Target, a HAD family hydrolase from Chloroflexota: MNIYFDCDYTLITWDGKLRPKVEDTFRKLKEDGHDIYVWSGVGIRWLEVRRHNLEQYVTDCFHKPLFDYERKMQEFGIDPRPDIIVDDYLEITRFFGGIRITPYVYEKLDDRDMDKVYQFISSVSSNQRPDFTLNS

Starting binder, a 116-residue nanobody: QVQLVESGGGLVRTGGSLRLSCAASGSTENINFRKWYRQAPGLQREWIATILRSGYVIYASSVEGRFTGSRENEETVYLYLNNLEPEDTAVYYCEVIDADDLRSYWGQGTQVTVSS

A model of the two together, with the target as the first chain:
């Protein structure tokens, strides 16, 4: 599957600190045969991906559409189409399909939402069901 | 609330084909992805396919190459069952995951019976 992660408040804090378990989640998703993409409304975030040593897991980075998603995807040259979105913003996860996560604005070292993200993605192709509801 | 209705089941001979459908109603804008399961008498429910909003379909190895999933629109998905065998006899269920609360909603199922 093609899995798209939002950058700010999904992977990193307002000041760029990495959310717990991001690397572990990316590694497991790659081991499961998924492709990982990072997108952001502020631009192409390869610098942030490299800053956190995540480049080995990330297939590409894009500018994220904030509205008019299908047209903006063509305008921004986004390919492949997302199969699953991981984002703190509900509307984009509704449009493409995915999971809305609690915004990671300030560092919280006991945050485990990446484990829930992995369980959700893993449930797509198994008998397992998510055993949680993420905060809206 | 999302409500699901499966249909298209029936009695077919070995080597036959069926098209199952899963129609959603209610809050269909909240549909994340659609899963197909089956349950034979006395067995655990088995996952068989997942249809994403992108149109991407994932199959269990037990049905890969024989079954084809597709999405008609936001409300309706199909499962094409080809080269049916007696072991495919089961009640076939559709599940949807709600995008907001990640809760599961299930249909009542449709019976598929494959005779030798």
């Amino acid at each position: 599957m093609n899995i798209y992660f939002d950058c700010d408040y999904t992977l990193i804090t307002w000041d760029g600190k990495l959310r717990p378990k991001v690397e572990d989640t990316f590694r497991k998703l790659k081991e499961d045969g998924h492709d990982i993409y990072v997108w952001s409304g502020v631009g192409i975030r390869w610098l942030e991906v490299r800053r956190h040593n995540l480049e080995q897991y990330v297939t590409d980075c894009f500018h994220k559409p904030l509205f008019d998603y299908e047209r903006k995807m063509q305008e921004f040259g986004i390919d492949p189409r997302p199969d699953i979105i991981v984002d703190d913003y509900l509307e984009i996860t509704r449009f493409f399909g995915g999971i809305r996560i609690t915004p990671y604005v300030y560092e919280k070292l006991d945050d485990r939402d990446m484990d829930k993200v992995y369980q959700f993605i893993s449930s797509v192709s198994s008998n397992q069901r998510p055993d949680f509801t993420l905060n809206s | 609330q999302v409500q699901l209705v499966e249909s298209g089941g029936g009695l077919v001979r070995t080597g036959g084909s069926l098209r199952l459908s899963c129609a959603a109603s209610g809050s269909t804008e909240n549909i994340n992805f659609r899963k197909w399961y089956r349950q034979a008498p006395g067995l655990q429910r088995e996952w068989i396919a997942t249809i994403l909003r992108s149109g991407y379909v994932i199959y269990a190895s037990s049905v890969e190459g024989r079954f084809t999933g597709s999405r008609e629109n936001e409300e309706t998905v199909y499962l094409y069952l080809n080269n049916l065998e007696p072991e495919d006899t089961a009640v076939y269920y559709c599940e949807v995951i709600d995008a907001d609360d990640l809760r599961s909603y299930w249909g009542q199922g449709t019976q598929v019976t494959v005779s030798s």

The site spans the target's M1, the loop, strand and helix residues between R81 and R100, and a helix carrying F120 and V124 that runs into a loop from S126 to F132. Numbering is sequential along each chain and follows no antibody scheme. Every swap is on the binder and is judged against the incumbent, the best design so far. All structures and binding outcomes are computed, not measured.

Round 1 is L52F in CDR2, where the leucine rests against target M1 and D83. The swap is predicted to weaken binding sharply. The variant cannot be placed reliably on the target, so no contacts explain the loss.

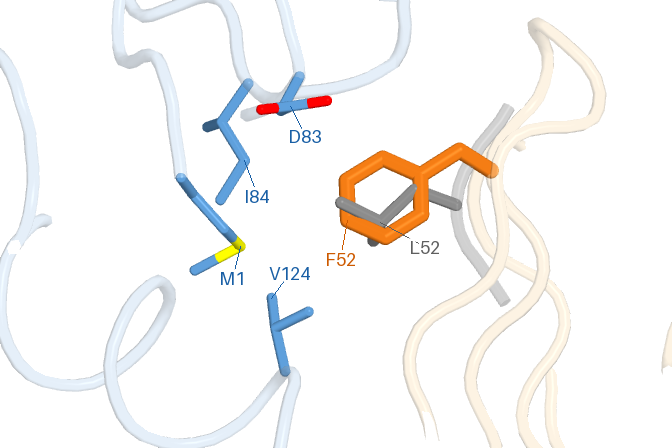
L52F beside target M1, D83, I84 and V124, with the old side chain gray, the new one orange and target residues blue. The close-ups each come from a single predicted structure, whose polar contacts are dashed; some don't hold up in repeat predictions, and the text doesn't count them.

Round 2 is N32A+D100E. N32 in CDR1 touches target G97 and hydrogen-bonds to the G98 backbone; D100 in CDR3 touches target L90 and pairs with R94. Predicted binding rises, and this becomes the incumbent. A32 keeps target G97, while E100 forms a salt bridge with target R100. The longer acid may reach a better partner, though neither swap is tested alone.

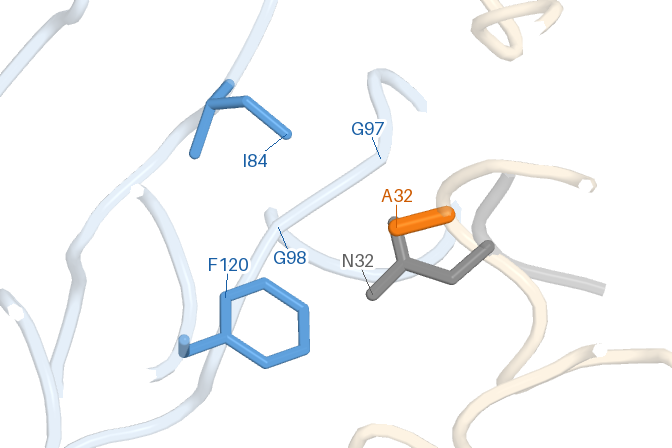
N32A beside target I84, G97, G98 and F120.

Round 3 is K35M+E100N. K35 in CDR1 hydrogen-bonds to the backbone of target S123 and S126, and E100 pairs with target R100. Modelled binding: far down against the incumbent. No dependable complex emerges. Losing both the lysine's amine and the glutamate's charge plausibly removes anchors on separate parts of the site.

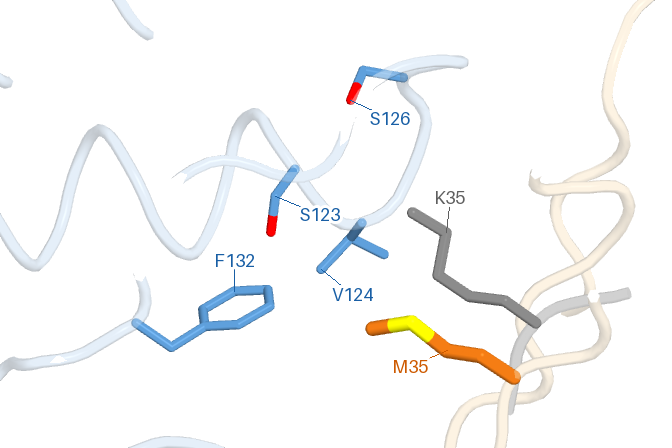
K35M beside target S123, V124, S126 and F132.

Round 4 is R53E+I97L. R53 in CDR2 hydrogen-bonds to the target's R94 backbone and lies against F96 and G97; I97 in CDR3 grazes target F120, S123 and F132. With these swaps, the nanobody becomes a much weaker predicted binder. L97 settles against target F120 and F132, but E53 hardly reaches target R94, and binder N30 loses its bond there. Glutamate cannot donate arginine's backbone hydrogen bond, which may contribute.

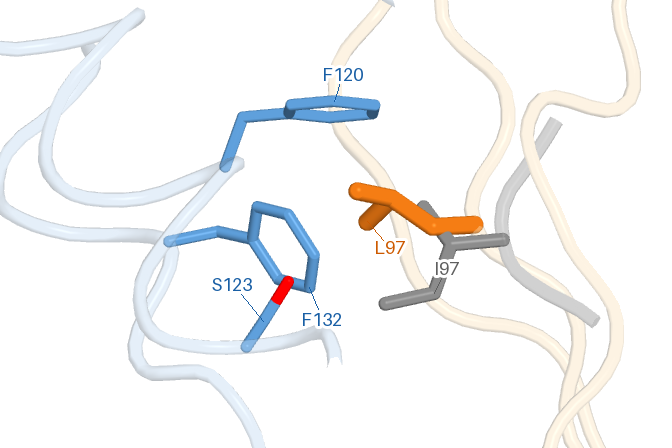
I97L beside target F120, S123 and F132.

Round 5 looks at R53I, replacing the same arginine at target R94, F96 and G97. Predicted call: about the same binding, so the incumbent stays. I53 keeps target F96, and binder I97 and L102 pick up target F120 and K116, respectively. The backbone bond seems dispensable when nonpolar packing compensates.

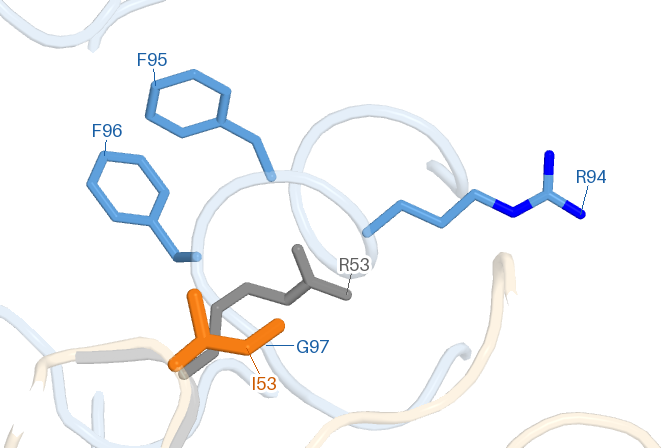
R53I beside target R94, F95, F96 and G97.

Round 6 is S54Q+L102V. S54 in CDR2 hydrogen-bonds to target D83, and L102 in CDR3 leans on target F132. The pair weakens predicted binding. Q54 bonds instead to target R81 and the F95 backbone, V102 moves to target I99 and F120, and binder L52 and Y56 leave target M1. The new contacts apparently do not repay those lost.

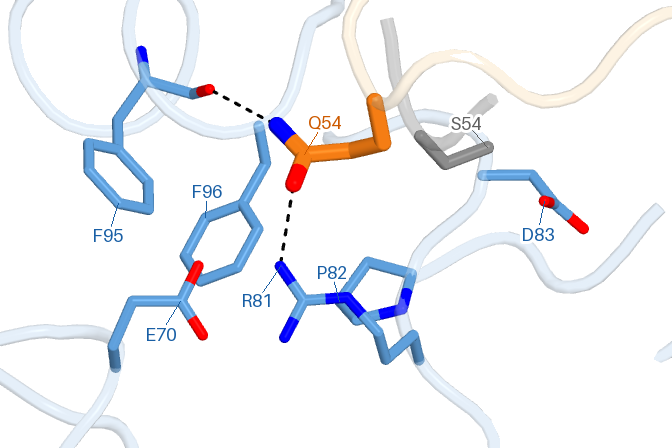
S54Q beside target R81, D83, F95 and F96.

Round 7 is A99L+L102I, at CDR3 residues touching target F120 and F132, respectively. Computed binding drops steeply. L99 lies against target R94 instead, and I102 only brushes target T133 and L134. Extra bulk and altered branching probably pull the loop off both aromatic rings, even though it stays hydrophobic.

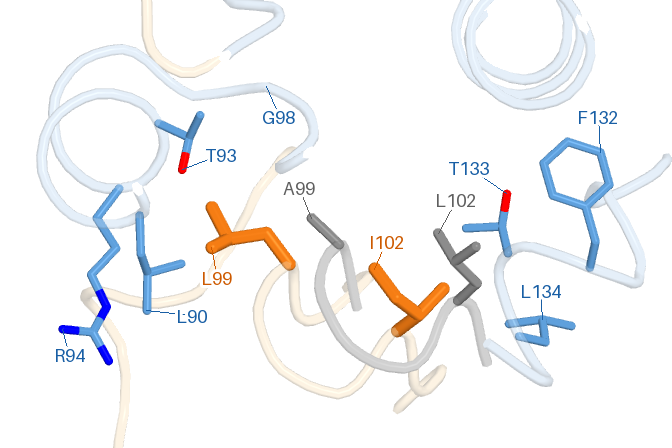
A99L+L102I beside target R94, F132, T133 and L134.

Round 8 is A99S+S104K in CDR3. A99 touches target F120, while S104 scarcely meets target R129. Predicted binding: flat against the incumbent, which stays. S99 keeps target F120 and adds I99 and a bond to the G98 backbone. K104 makes only glancing contact, and binder E95 loses its salt bridge to target R129. Gains and losses may cancel.

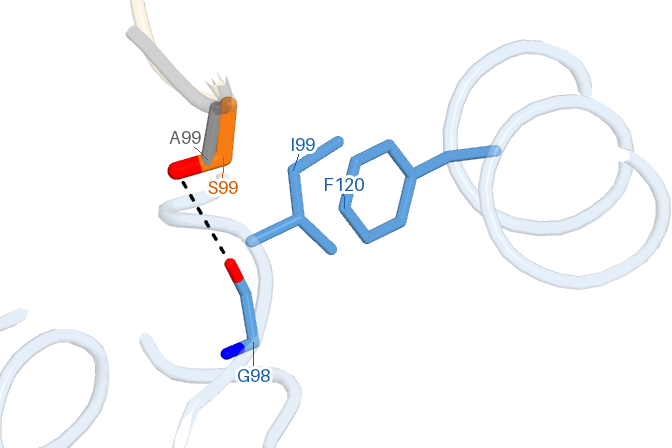
A99S beside target G98, I99 and F120.

Round 9 is S54R+L102V, replacing the serine at target D83 and the leucine at target F132. Once both are introduced, the binder is expected to be weaker. V102 touches target I99, F120 and F132. R54 reaches target F95 and F96 but gives up D83 and sits near the positive R81. Repulsion may hurt, though L102V, shared with round 6, is also a suspect.

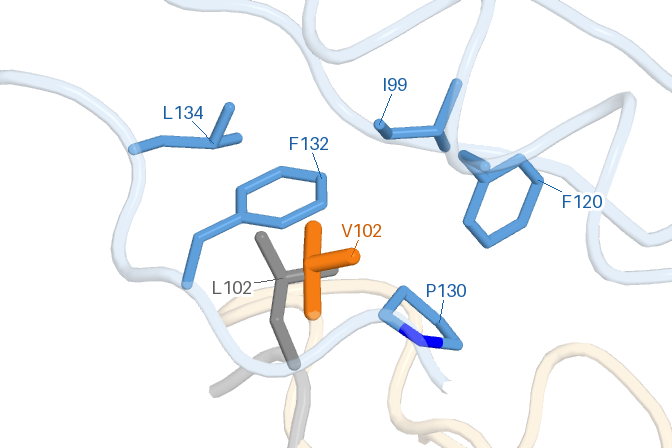
L102V beside target I99, F120, P130 and F132.

Round 10 looks at L52N+S104N. L52 nestles against target M1, D83 and I84, and S104 skims target R129. Predicted call: greatly reduced binding. There is no trustworthy pose to inspect, but a polar amide seems a poor match for the target's methionine and isoleucine.

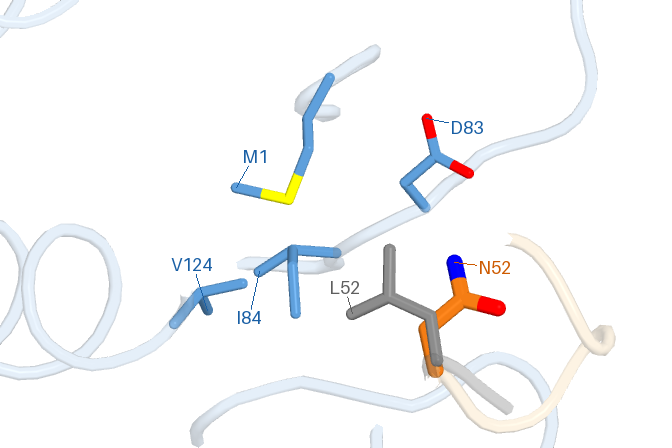
L52N laid onto the earlier design's pose, beside target M1, D83, I84 and V124.

Round 11 is L52Y alone, again replacing the leucine at target M1, D83 and I84. The swap severely weakens modelled binding. Its placement is uncertain; the ring's bulk, its hydroxyl or both may be hard to accommodate in this background.

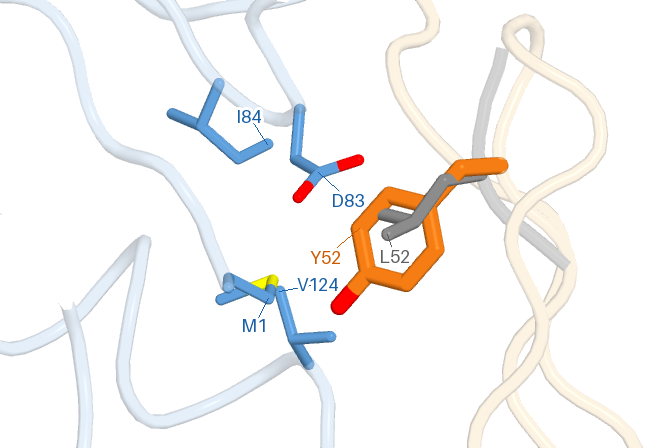
L52Y laid onto the earlier design's pose, beside target M1, D83, I84 and V124.

Round 12 is L52F+S104N, changing the leucine at target M1, D83 and I84 and the serine near target R129. Predicted binding rises, and both swaps join the incumbent. F52 spans target M1, I84 and V124, N104 meets target R129, and binder F33 gains target I84. Round 10 differs only at position 52, so phenylalanine outperforms asparagine, probably by filling this nonpolar patch. Yet L52F fares badly in round 1, suggesting that it needs S104N, the round 2 swaps or both.

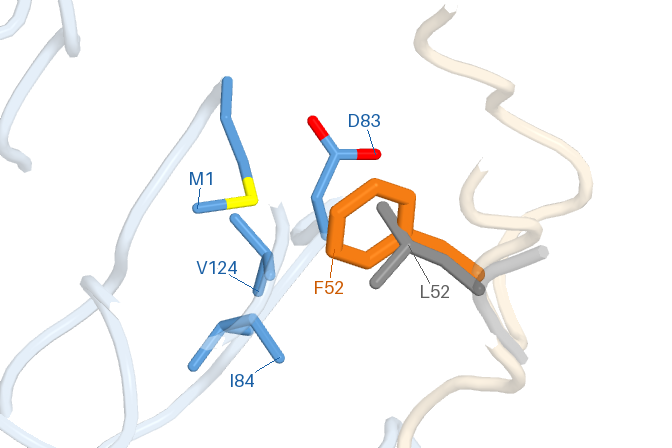
L52F beside target M1, D83, I84 and V124.

Round 13 is R53F+S54L. R53 now bonds to the backbone of target R94 and F95, and S54 to target D83. Computed binding: far down against the incumbent. The binder shifts, laying F53 on target R94 and F95 and L54 on target F95 and F96, while binder E29 and N30 lose target R94. Nonpolar contact apparently cannot replace the hydrogen bonds of both positions at once.

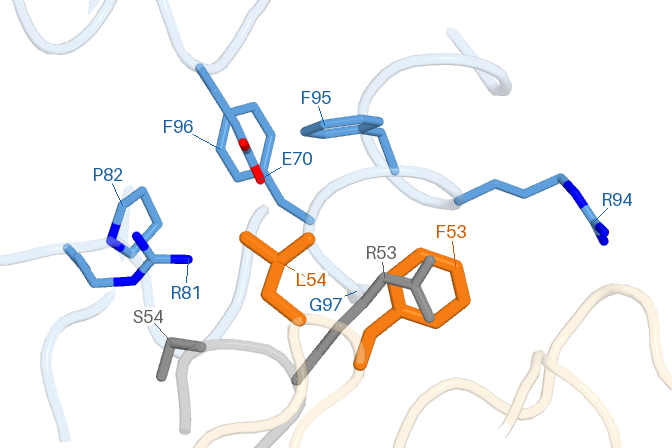
R53F+S54L beside target R81, R94, F95 and F96.

Round 14 is S54G+I97F. S54 bonds to target D83, and I97 sits among target F120, P130 and F132. With the pair in place, the nanobody becomes a far weaker predicted binder. No convincing pose results, so a lost hydrogen bond and crowding by the new ring are only guesses.

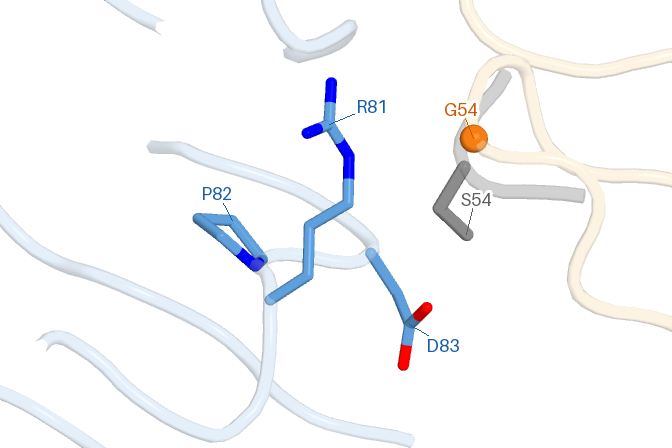
S54G laid onto the earlier design's pose, beside target R81, P82 and D83.

Round 15 looks at L102G+Y105F in CDR3. L102 touches target F132; Y105 has no consistent target contact. Predicted call: much reduced binding. G102 only skirts target P130 and F132, F105 remains unengaged, and binder E100 loses packing against target R100. Glycine likely removes useful nonpolar surface and loosens the loop, though Y105F could act indirectly.

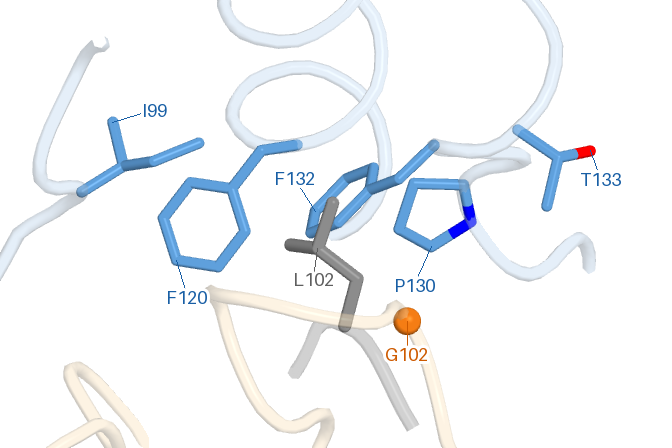
L102G beside target I99, F120, P130 and F132.

Round 16 is S54Q+N104Y, at residues touching target D83 and R129, respectively. The pair leaves predicted binding essentially unchanged and is not kept. Q54 trades target D83 for bonds to R81 and the F95 and F96 backbone, while Y104 covers target R129, P130 and F132. The broader contact may merely offset the lost bond.

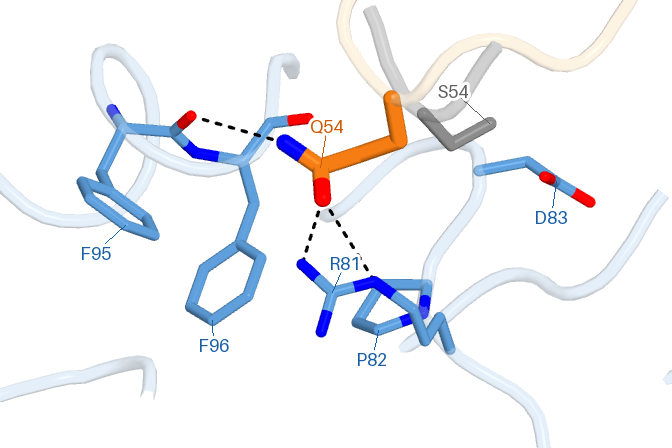
S54Q beside target R81, P82, D83, F95 and F96.

Round 17 is Y56N in CDR2, where the tyrosine lies against target M1 and D83. Modelled binding rises, giving a new incumbent. N56 hydrogen-bonds to target D83, binder S54 gains target R81, and binder R45 and E95 close on target R129. This single swap earns the credit, probably because a compact hydrogen-bond donor suits the carboxylate better than a ring does.

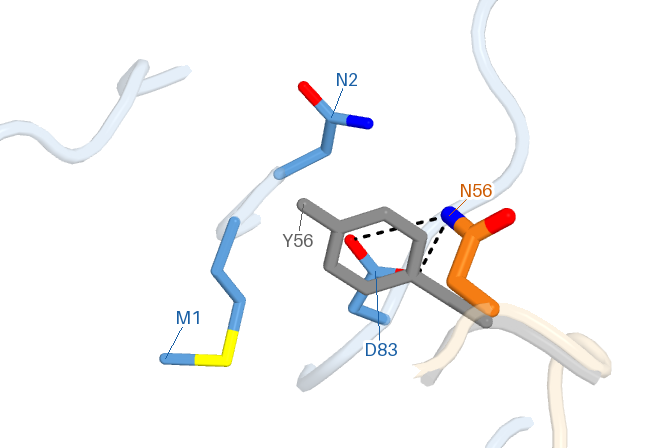
Y56N beside target M1, N2 and D83.

Round 18 is N56D+L102N. N56 bonds to target D83, and L102 rests on target F132. Predicted binding: far down against the incumbent. D56 puts a negative charge beside target D83. N102 still touches target F132, but binder A99 loses target F120 and binder E29 its salt bridge to target R94. Repulsion and a more polar CDR3 may both contribute.

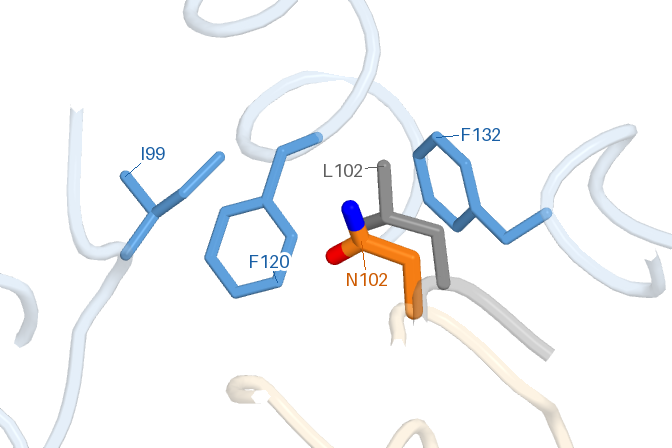
L102N beside target I99, F120 and F132.

The best design is the round 17 incumbent, N32A+L52F+Y56N+D100E+S104N. It is predicted to bind far better than the start, with a confidently modelled interface.

Final binder: QVQLVESGGGLVRTGGSLRLSCAASGSTENIAFRKWYRQAPGLQREWIATIFRSGNVIYASSVEGRFTGSRENEETVYLYLNNLEPEDTAVYYCEVIDAEDLRNYWGQGTQVTVSS

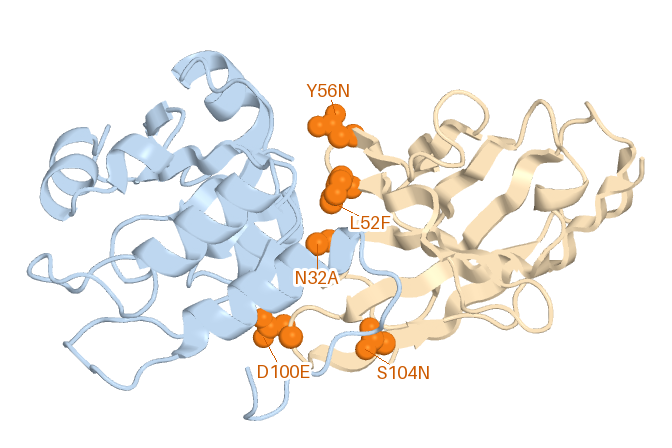
The final complex, with the target pale blue, the binder pale orange and side chains that differ from the start as orange spheres.

The predictions favor a binder with fitted nonpolar contacts surrounded by polar ones. Binder F33 and F52 cover target I84 and V124, although F52 helps only in the company of other swaps. Binder I97, A99 and L102 present small or medium aliphatic groups to target F120 and F132. Target D83 suits compact neutral donors, binder S54 and N56, with N56 the only gain shown in isolation. Binder K35, W47 and T50 hold the target backbone from S123 to N127, while the binder's acids E29, E100 and E95 pair with target R94, R100 and R129, respectively. Binder position 53 accepts arginine or isoleucine, and 104 appears tolerant.

On the binder, the predictions disfavor tyrosine or asparagine at 52, acids at 53 or 56, hydrophobic residues at both 53 and 54, losing the charges at 35 and 100 together, a ring at 97, bulk at 99, and replacing L102. Apart from L52Y, these warnings come from paired swaps, so they apply most firmly to the combinations tried.